A site made mostly of loops asks a binder to satisfy exposed backbone groups and polar side chains, in competition with water, while also covering the nonpolar surface between them. The target here was a bacterial glutathione peroxidase, whose site combined several glutamines with an arginine, a cysteine and a tryptophan.

Target sequence: MTIFAVDIHALSGGPAEMDRYRGHVVLVVNVASRCGLTPQYAGLQRLADTYADRGLVVLGVPCNQFASQEPGSAAEIEEFCQASYGVTFPLTEKVDVNGPGRHPLYRALVGDGPDIQWNFEKFVVGPDGAVAARFAPQTDPQDEELVAVIEKLLPSGHPATAPDRTEDGPLSRG

Starting minibinder, 67 residues: QTFDELASEYDDFLPFDEKYMSDADFRGFIELYQAGDEEGFKRFIDEYLRNNPEVARRLEEWRRRRQ

Predicted structure:
């Protein structure tokens, strides 16, 4: 099962409609409002802004399992994210990421791998739903390796659908 | 007091300000928490505070304000 087939609600209510992210690169991050890493929201927002027109979706997943650092209601979390960090990327409902109540989203992300370590652990999911990379909580959203994985999976900034009016390419050698 | 409550007290206090918490310190914190190693976690925090007396003073002030 890929993350695109998972049922989960948006933080604001209603279904998150995960299937619409097919063909996008998705950066999934479990998040919290009261963590030493909470300032990473600014870097996550910058990624969302920088790569929106190239097919990156940043998806925040609130979770209260790490030292109870996301205790708020959906409304409180939404207000905090908007007021403190101007977050515009989607957030899901609050879910468990470890243990027997682990949401299917995190079952799909983690597979047989280790449990989530702390708030702000990151998964880069490719357009086909394969988990391409996983980054530790302390990895900055602007980390060179993280950005390189995202760049590799995104379509080039080159307009790939632009008319090819001129040269033979490798495919024309067939 | 559960281990999660103990970890929460230190994490709620430790702002993860990069000025005071190196990547190695953060990794040590995470690894001991994830392993459920409460005694190792306590020893790690004691060593961290000994090496960071400004943080130790902030912790004492933070605790007084919550008393």
């Amino acid at each position: 099962m890929t993350i695109f087939a998972v049922d989960i609600h948006a933080l604001s209510g209603g279904p998150a409609e995960m299937d619409r992210y097919r063909g996008h690169v998705v950066l999934v991050v479990n998040v919290a409002s009261r963590c030493g890493l909470t300032p990473q929201y600014a870097g996550l927002q910058r990624l969302a802004d920088t790569y929106a027109d190239r097919g990156l979706v940043v998806l925040g997943v609130p979770c209260n399992q790490f030292a109870s650092q996301e205790p708020g209601s959906a409304a409180e979390i939404e207000e905090f994210c908007q007021a403190s960090y101007g977050v515009t990327f989607p957030l899901t409902e609050k879910v468990d990421v470890n243990g027997p109540g682990r949401h299917p989203l995190y079952r799909a992300l983690v597979g047989d791998g280790p449990d989530i370590q702390w708030n702000f652990e990151k998964f880069v999911v490719g357009p086909d739903g394969a988990v391409a990379a996983r980054f530790a909580p302390q990895t900055d959203p602007q980390d060179e390796e993280l950005v390189a994985v995202i760049e590799k999976l995104l379509p080039s900034g080159h307009p790939a659908t632009a008319p090819d009016r001129t040269e033979d390419g490798p495919l024309s050698r067939g | 007091q559960t281990f999660d409550e103990l970890a929460s007290e230190y994490d709620d206090f430790l702002p993860f300000d990069e000025k005071y918490m190196s990547d190695a310190d953060f990794r040590g914190f995470i690894e001991l928490y994830q392993a459920g190693d409460e005694e190792g976690f306590k020893r790690f925090i004691d060593e961290y505070l000994r090496n960071n007396p400004e943080v130790a003073r902030r912790l004492e002030e933070w605790r007084r304000r919550r008393q």

All structures and binding effects described here were computed, and experiments would be needed to confirm them. Each variant was compared with its parent, the best design up to that point, and every change was in the binder.

Against the target, the S8D form was predicted to perform on a par with the parent. Binder Ser8, in the first helix, had touched target Ala67 and hydrogen-bonded to its backbone. Asp8 instead formed a salt bridge with target Arg34 and a hydrogen bond to Gln69. The exchange was apparently even, and Ser8 stayed.

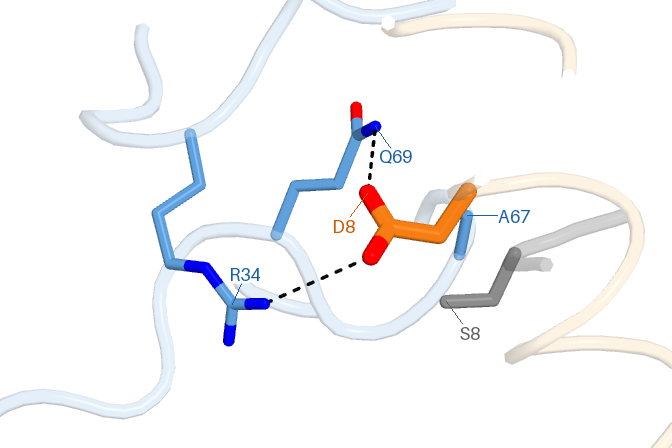
S8D beside target Arg34, Ala67 and Gln69, with the old side chain gray, the new one orange and target residues blue. Throughout, dashed lines are the polar contacts of just the one model drawn; only those that persist from model to model count as bonds in the text.

When I30L was introduced into the parent, modelled binding held steady. In the binder's second helix, Ile30 had rested against target Gln117 and Trp118. Leucine kept the tryptophan contact and traded Gln117 for Pro137, suggesting that either isomer could supply enough nonpolar surface. The change was not kept.

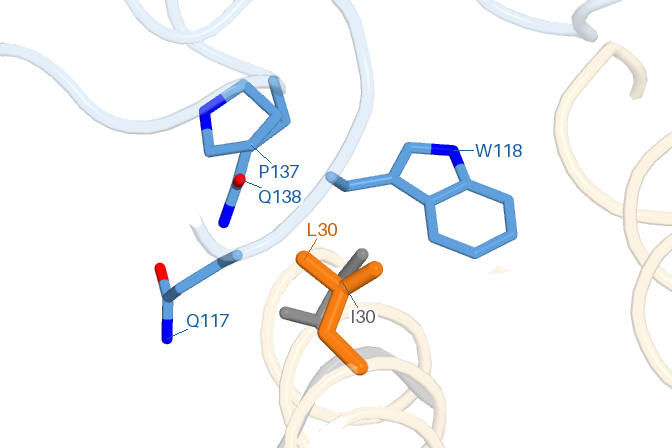
I30L near target Gln117, Trp118, Pro137 and Gln138.

Once D12Q was introduced, the predicted interaction strengthened greatly. Asp12, in the binder's first helix, had only grazed target Arg34 and Gln69. Gln12 hydrogen-bonded to the Arg34 backbone and lay against Arg34 and Cys35. Glutamine is longer and, unlike a carboxylate, can donate a hydrogen bond, which probably suited this exposed loop. This variant became the parent.

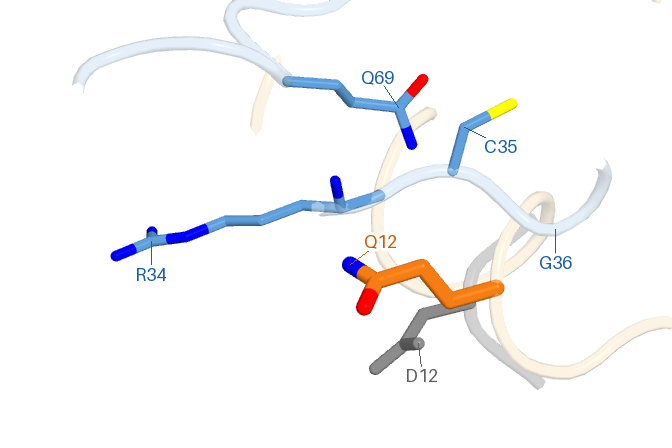
D12Q near target Arg34, Cys35 and Gln69, with the old binder overlaid on the new pose.

The D11N form performed about as well as the parent in the calculations. Binder Asp11, in the first helix, had hydrogen-bonded to target Gln69, Trp118 and the Gly36 backbone. Asparagine lost the bond to Trp118 but still touched it and kept the other bonds, so the negative charge seemed dispensable. Asp11 was retained.

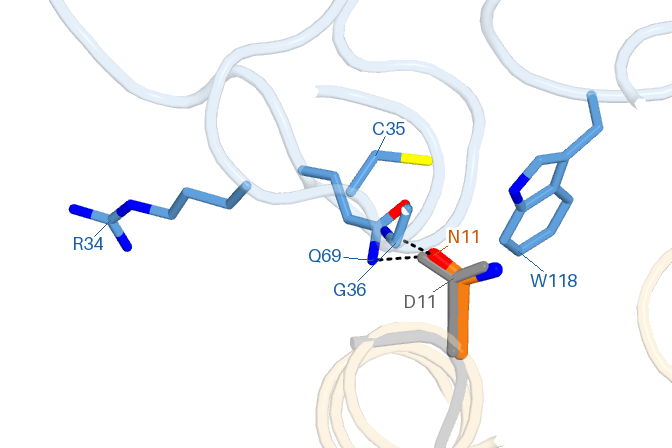
D11N among target Gly36, Gln69 and Trp118.

When S8D+I30R was introduced, predicted binding declined. Binder Asp8 added a salt bridge to target Arg34, and Arg30 hydrogen-bonded to target Gln117 and Gln138, but binder Gln12 no longer lay against Arg34. The cost of drawing arginine's charge out of water may have outweighed the new bonds. However, S8D had been neutral only in an earlier parent, so the blame could not be firmly assigned. Both changes were dropped.

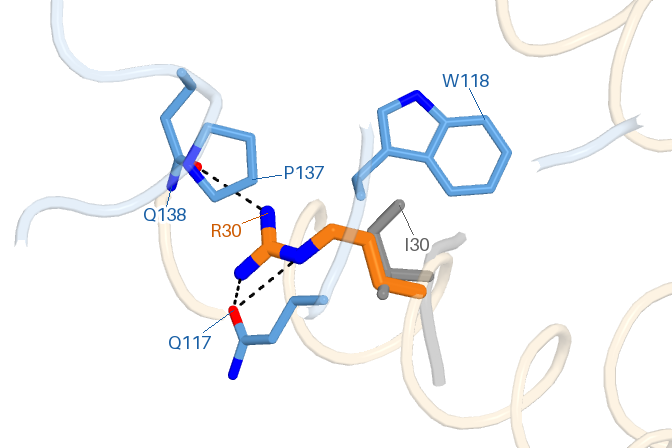
The I30R change of S8D+I30R, with target Gln117, Trp118, Pro137 and Gln138.

Once D11P was introduced, the computed interaction weakened sharply. The binder could not be placed reliably on the target, leaving no new contacts to interpret. Proline lacks the polar group that had linked Asp11 to target Gly36, Gln69 and Trp118, and it may also have distorted the first helix. The parent stood.

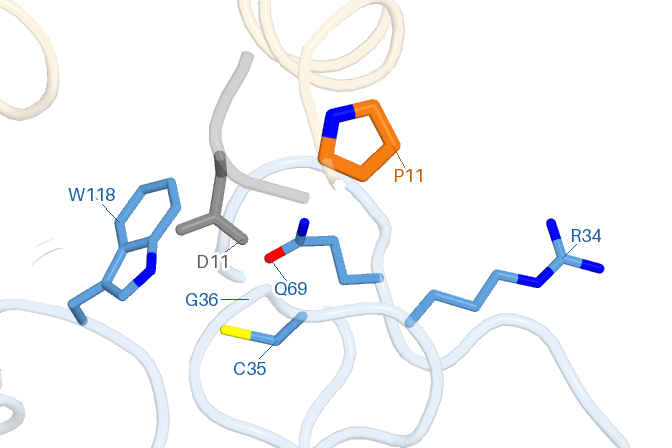
D11P overlaid on the earlier design's pose, near target Gly36, Gln69 and Trp118.

Against the target, the D11H+F29D form was predicted to perform far worse than the parent, and it yielded no dependable bound arrangement. Histidine put a bulky ring in binder Asp11's hydrogen-bonding position, while aspartate put a charge where Phe29, in the second helix, had met target Trp118. Either could have been damaging, and neither was carried forward.

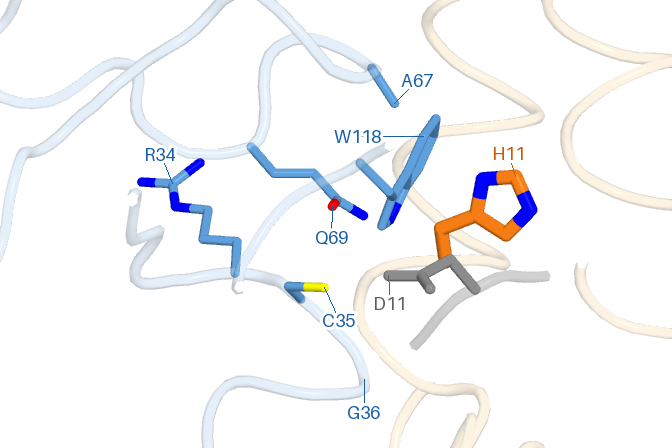
The D11H change of D11H+F29D, with target Gly36, Gln69 and Trp118.

When P15M+R27D was introduced, modelled binding improved markedly. Neither Pro15, at the end of the binder's first helix, nor Arg27, in the second, had made a lasting target contact. Met15 now lay against target Gly36, and Asp27 hydrogen-bonded to target Gln138. Binder Phe16 and Asp23 also gained contacts with target Pro39 and Gln138, respectively. A less constrained helix end and a new hydrogen-bond acceptor could both have helped, but their shares were not separated. The pair entered the parent.

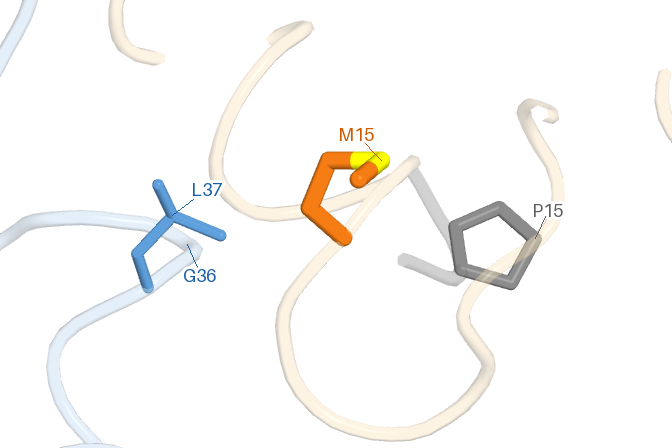
The P15M change of P15M+R27D, with target Gly36 and Leu37.

Once M15L was introduced, the predicted interaction weakened. Leucine kept methionine's contact with target Gly36 and added Leu37, while binder Asp23 lost touch with target Gln138. The branched side chain may have shifted the fit, though the contacts did not clearly explain the decline. Met15 stayed.

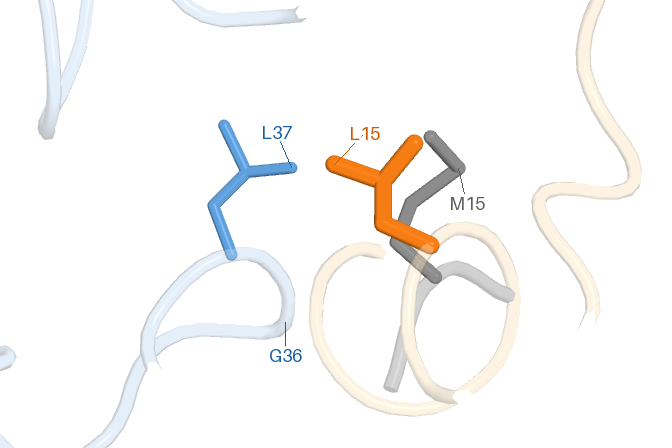
M15L beside target Gly36 and Leu37.

The S8I+D11V form fared far worse than the parent in the calculations, with no trustworthy placement on the target. Binder Ser8 and Asp11 had both hydrogen-bonded to target Gln69, and Asp11 also to the Gly36 backbone. Nonpolar replacements could supply none of these bonds, a likely reason for the loss. The pair was discarded.

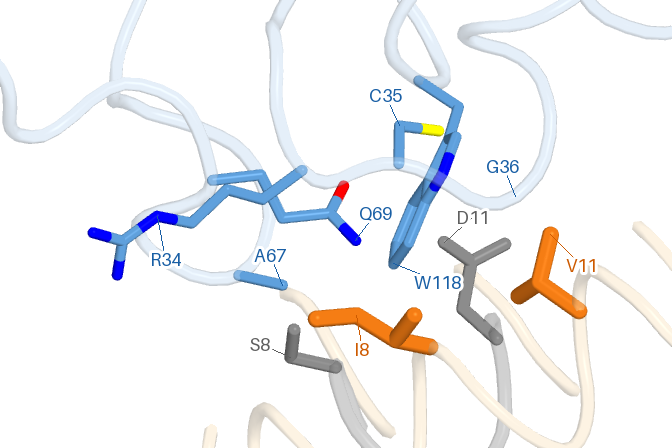
S8I+D11V near target Gly36, Ala67, Gln69 and Trp118.

When A7M was introduced, computed binding declined steeply. Ala7, in the binder's first helix, had just brushed target Ala67. Met7 reached target Trp118, but binder Phe29 lost its contact with that ring. The longer side chain may have intruded on space the second helix was already using, and Ala7 was kept.

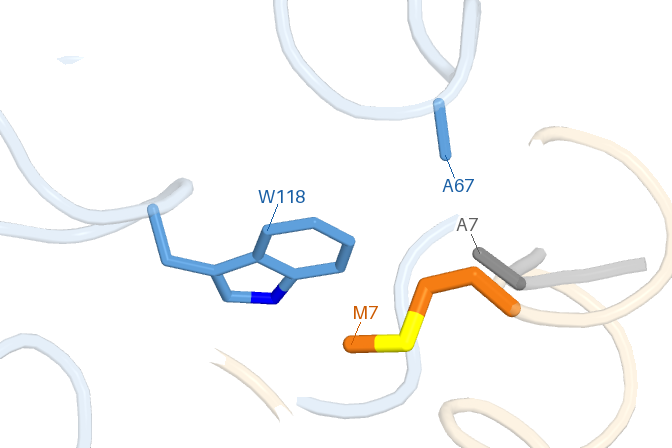
A7M near target Ala67 and Trp118.

Once D11G was introduced, the modelled interaction weakened greatly. Glycine made only a glancing contact with target Gly36, losing aspartate's hydrogen bonds to Gly36 and Gln69 and its contact with Trp118. Farther away, binder Asp23 and Asp27 let go of target Gln138. Some contacts formed elsewhere, but the pattern suggested that Asp11 helped orient the whole binder. The parent was unchanged.

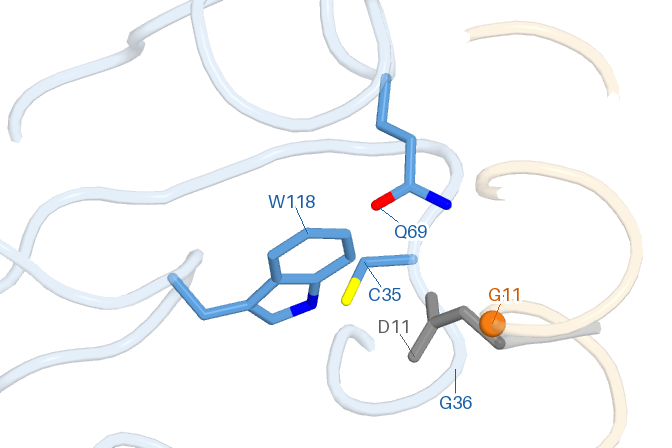
D11G among target Cys35, Gly36, Gln69 and Trp118.

Against the target, the S8A+I30V form was predicted to perform much worse than the parent. Binder Ala8 still touched target Gln69 but lost serine's hydrogen bond, and Val30 met target Gln117 and Trp118 with a smaller side chain. The hydrogen bond to target Gln138 also passed from binder Asp27 to Asp23. The missing hydroxyl, thinner nonpolar cover or both may have been responsible, and neither change was adopted.

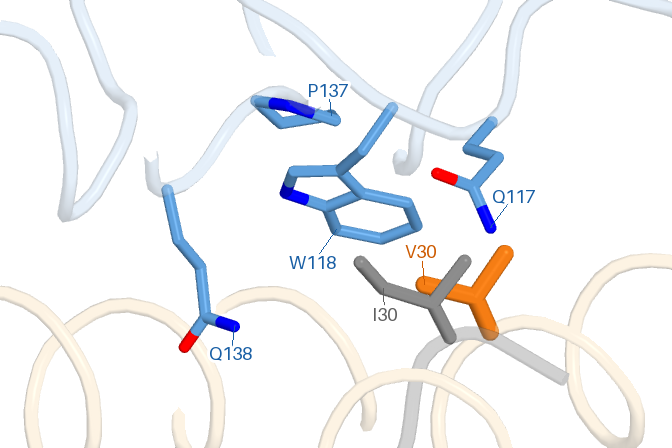
The I30V change of S8A+I30V, with target Gln117, Trp118 and Gln138.

When F16G was introduced, predicted binding improved. Phe16, in the loop after the binder's first helix, had leaned on target Gly36 and Pro39, whereas glycine scarcely reached Gly36. Binder Met15 also lost its Gly36 contact, but Asp11 regained its hydrogen bond to target Trp118. That bond had also returned in poorer variants, so it was not a sufficient explanation. A smaller, more flexible loop residue perhaps let the helices settle better. This variant became the parent.

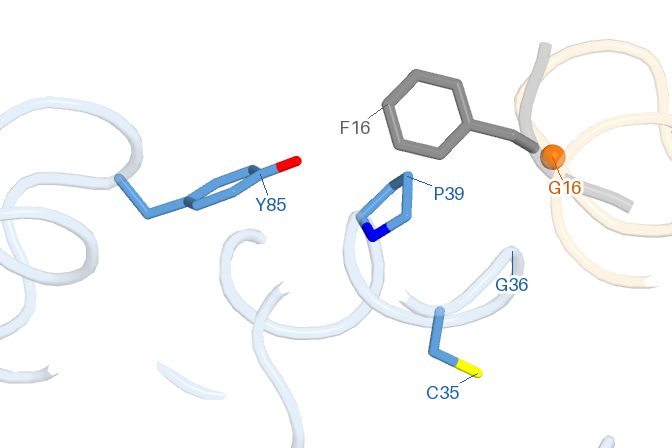
F16G near target Cys35, Gly36, Pro39 and Tyr85.

Once D4Y was introduced, the computed interaction weakened severely. Asp4, early in the binder's first helix, had touched target Ala67 and Ser68 and hydrogen-bonded to Ser68. Tyrosine touched both without that bond, and binder Tyr33 lost its own bond to the Ala67 backbone. The large ring probably fitted this loop poorly, and Asp4 remained.

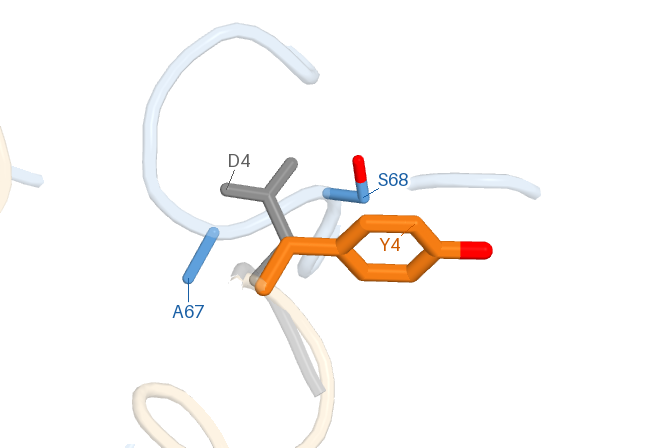
D4Y beside target Ala67 and Ser68.

The D17M form was predicted to perform on a par with the parent. Neither aspartate nor methionine at this binder loop position made a persistent target contact, which probably explained why losing the charge mattered so little. The change was not taken up.

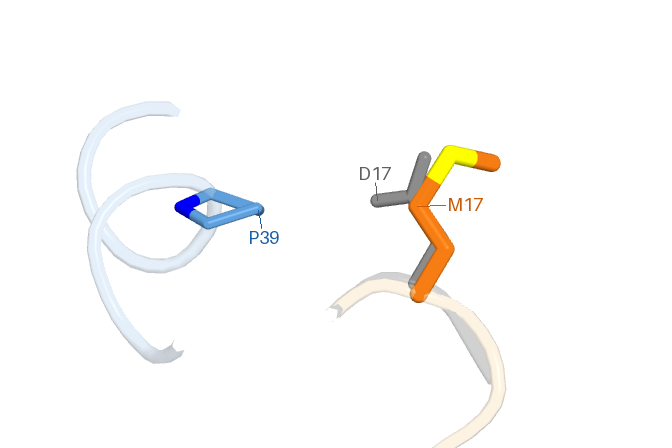
D17M shown with target Pro39.

The best design overall carried D12Q+P15M+F16G+R27D. Its predicted binding was far better than that of the starting design, and its interface was modelled with confidence.

Final sequence: QTFDELASEYDQFLMGDEKYMSDADFDGFIELYQAGDEEGFKRFIDEYLRNNPEVARRLEEWRRRRQ

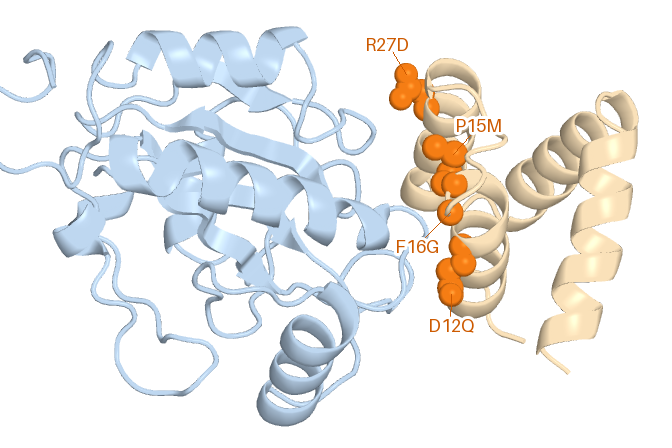
The final complex, with the target pale blue, the binder pale orange and side chains that differ from the start as orange spheres.

On the binder's first helix, the predictions favored polar side chains matched to the target's loops: Asp4 for target Ser68, Ser8 for Gln69, and Gln12 for the Arg34 backbone. Binder position 11 called for a short hydrogen-bonding residue, aspartate or asparagine, between target Gly36, Gln69 and Trp118. On the second helix, the favored design surrounded target Trp118 with aromatic and aliphatic side chains from Phe26, Phe29, Ile30 and Tyr33, with leucine tolerated at position 30. Binder Tyr33 and Gln34 bonded to target backbone, while Asp23 and Asp27 engaged target Gln138. Around the binder's turn, methionine was preferred to leucine at position 15, and glycine to phenylalanine at 16.

The predictions argued against proline or glycine at binder position 11 and against bulky replacements at 4 and 7. On the less direct evidence of paired changes, they also discouraged nonpolar residues at 8, histidine or valine at 11, a charge at 29 or 30, and a smaller side chain at 30.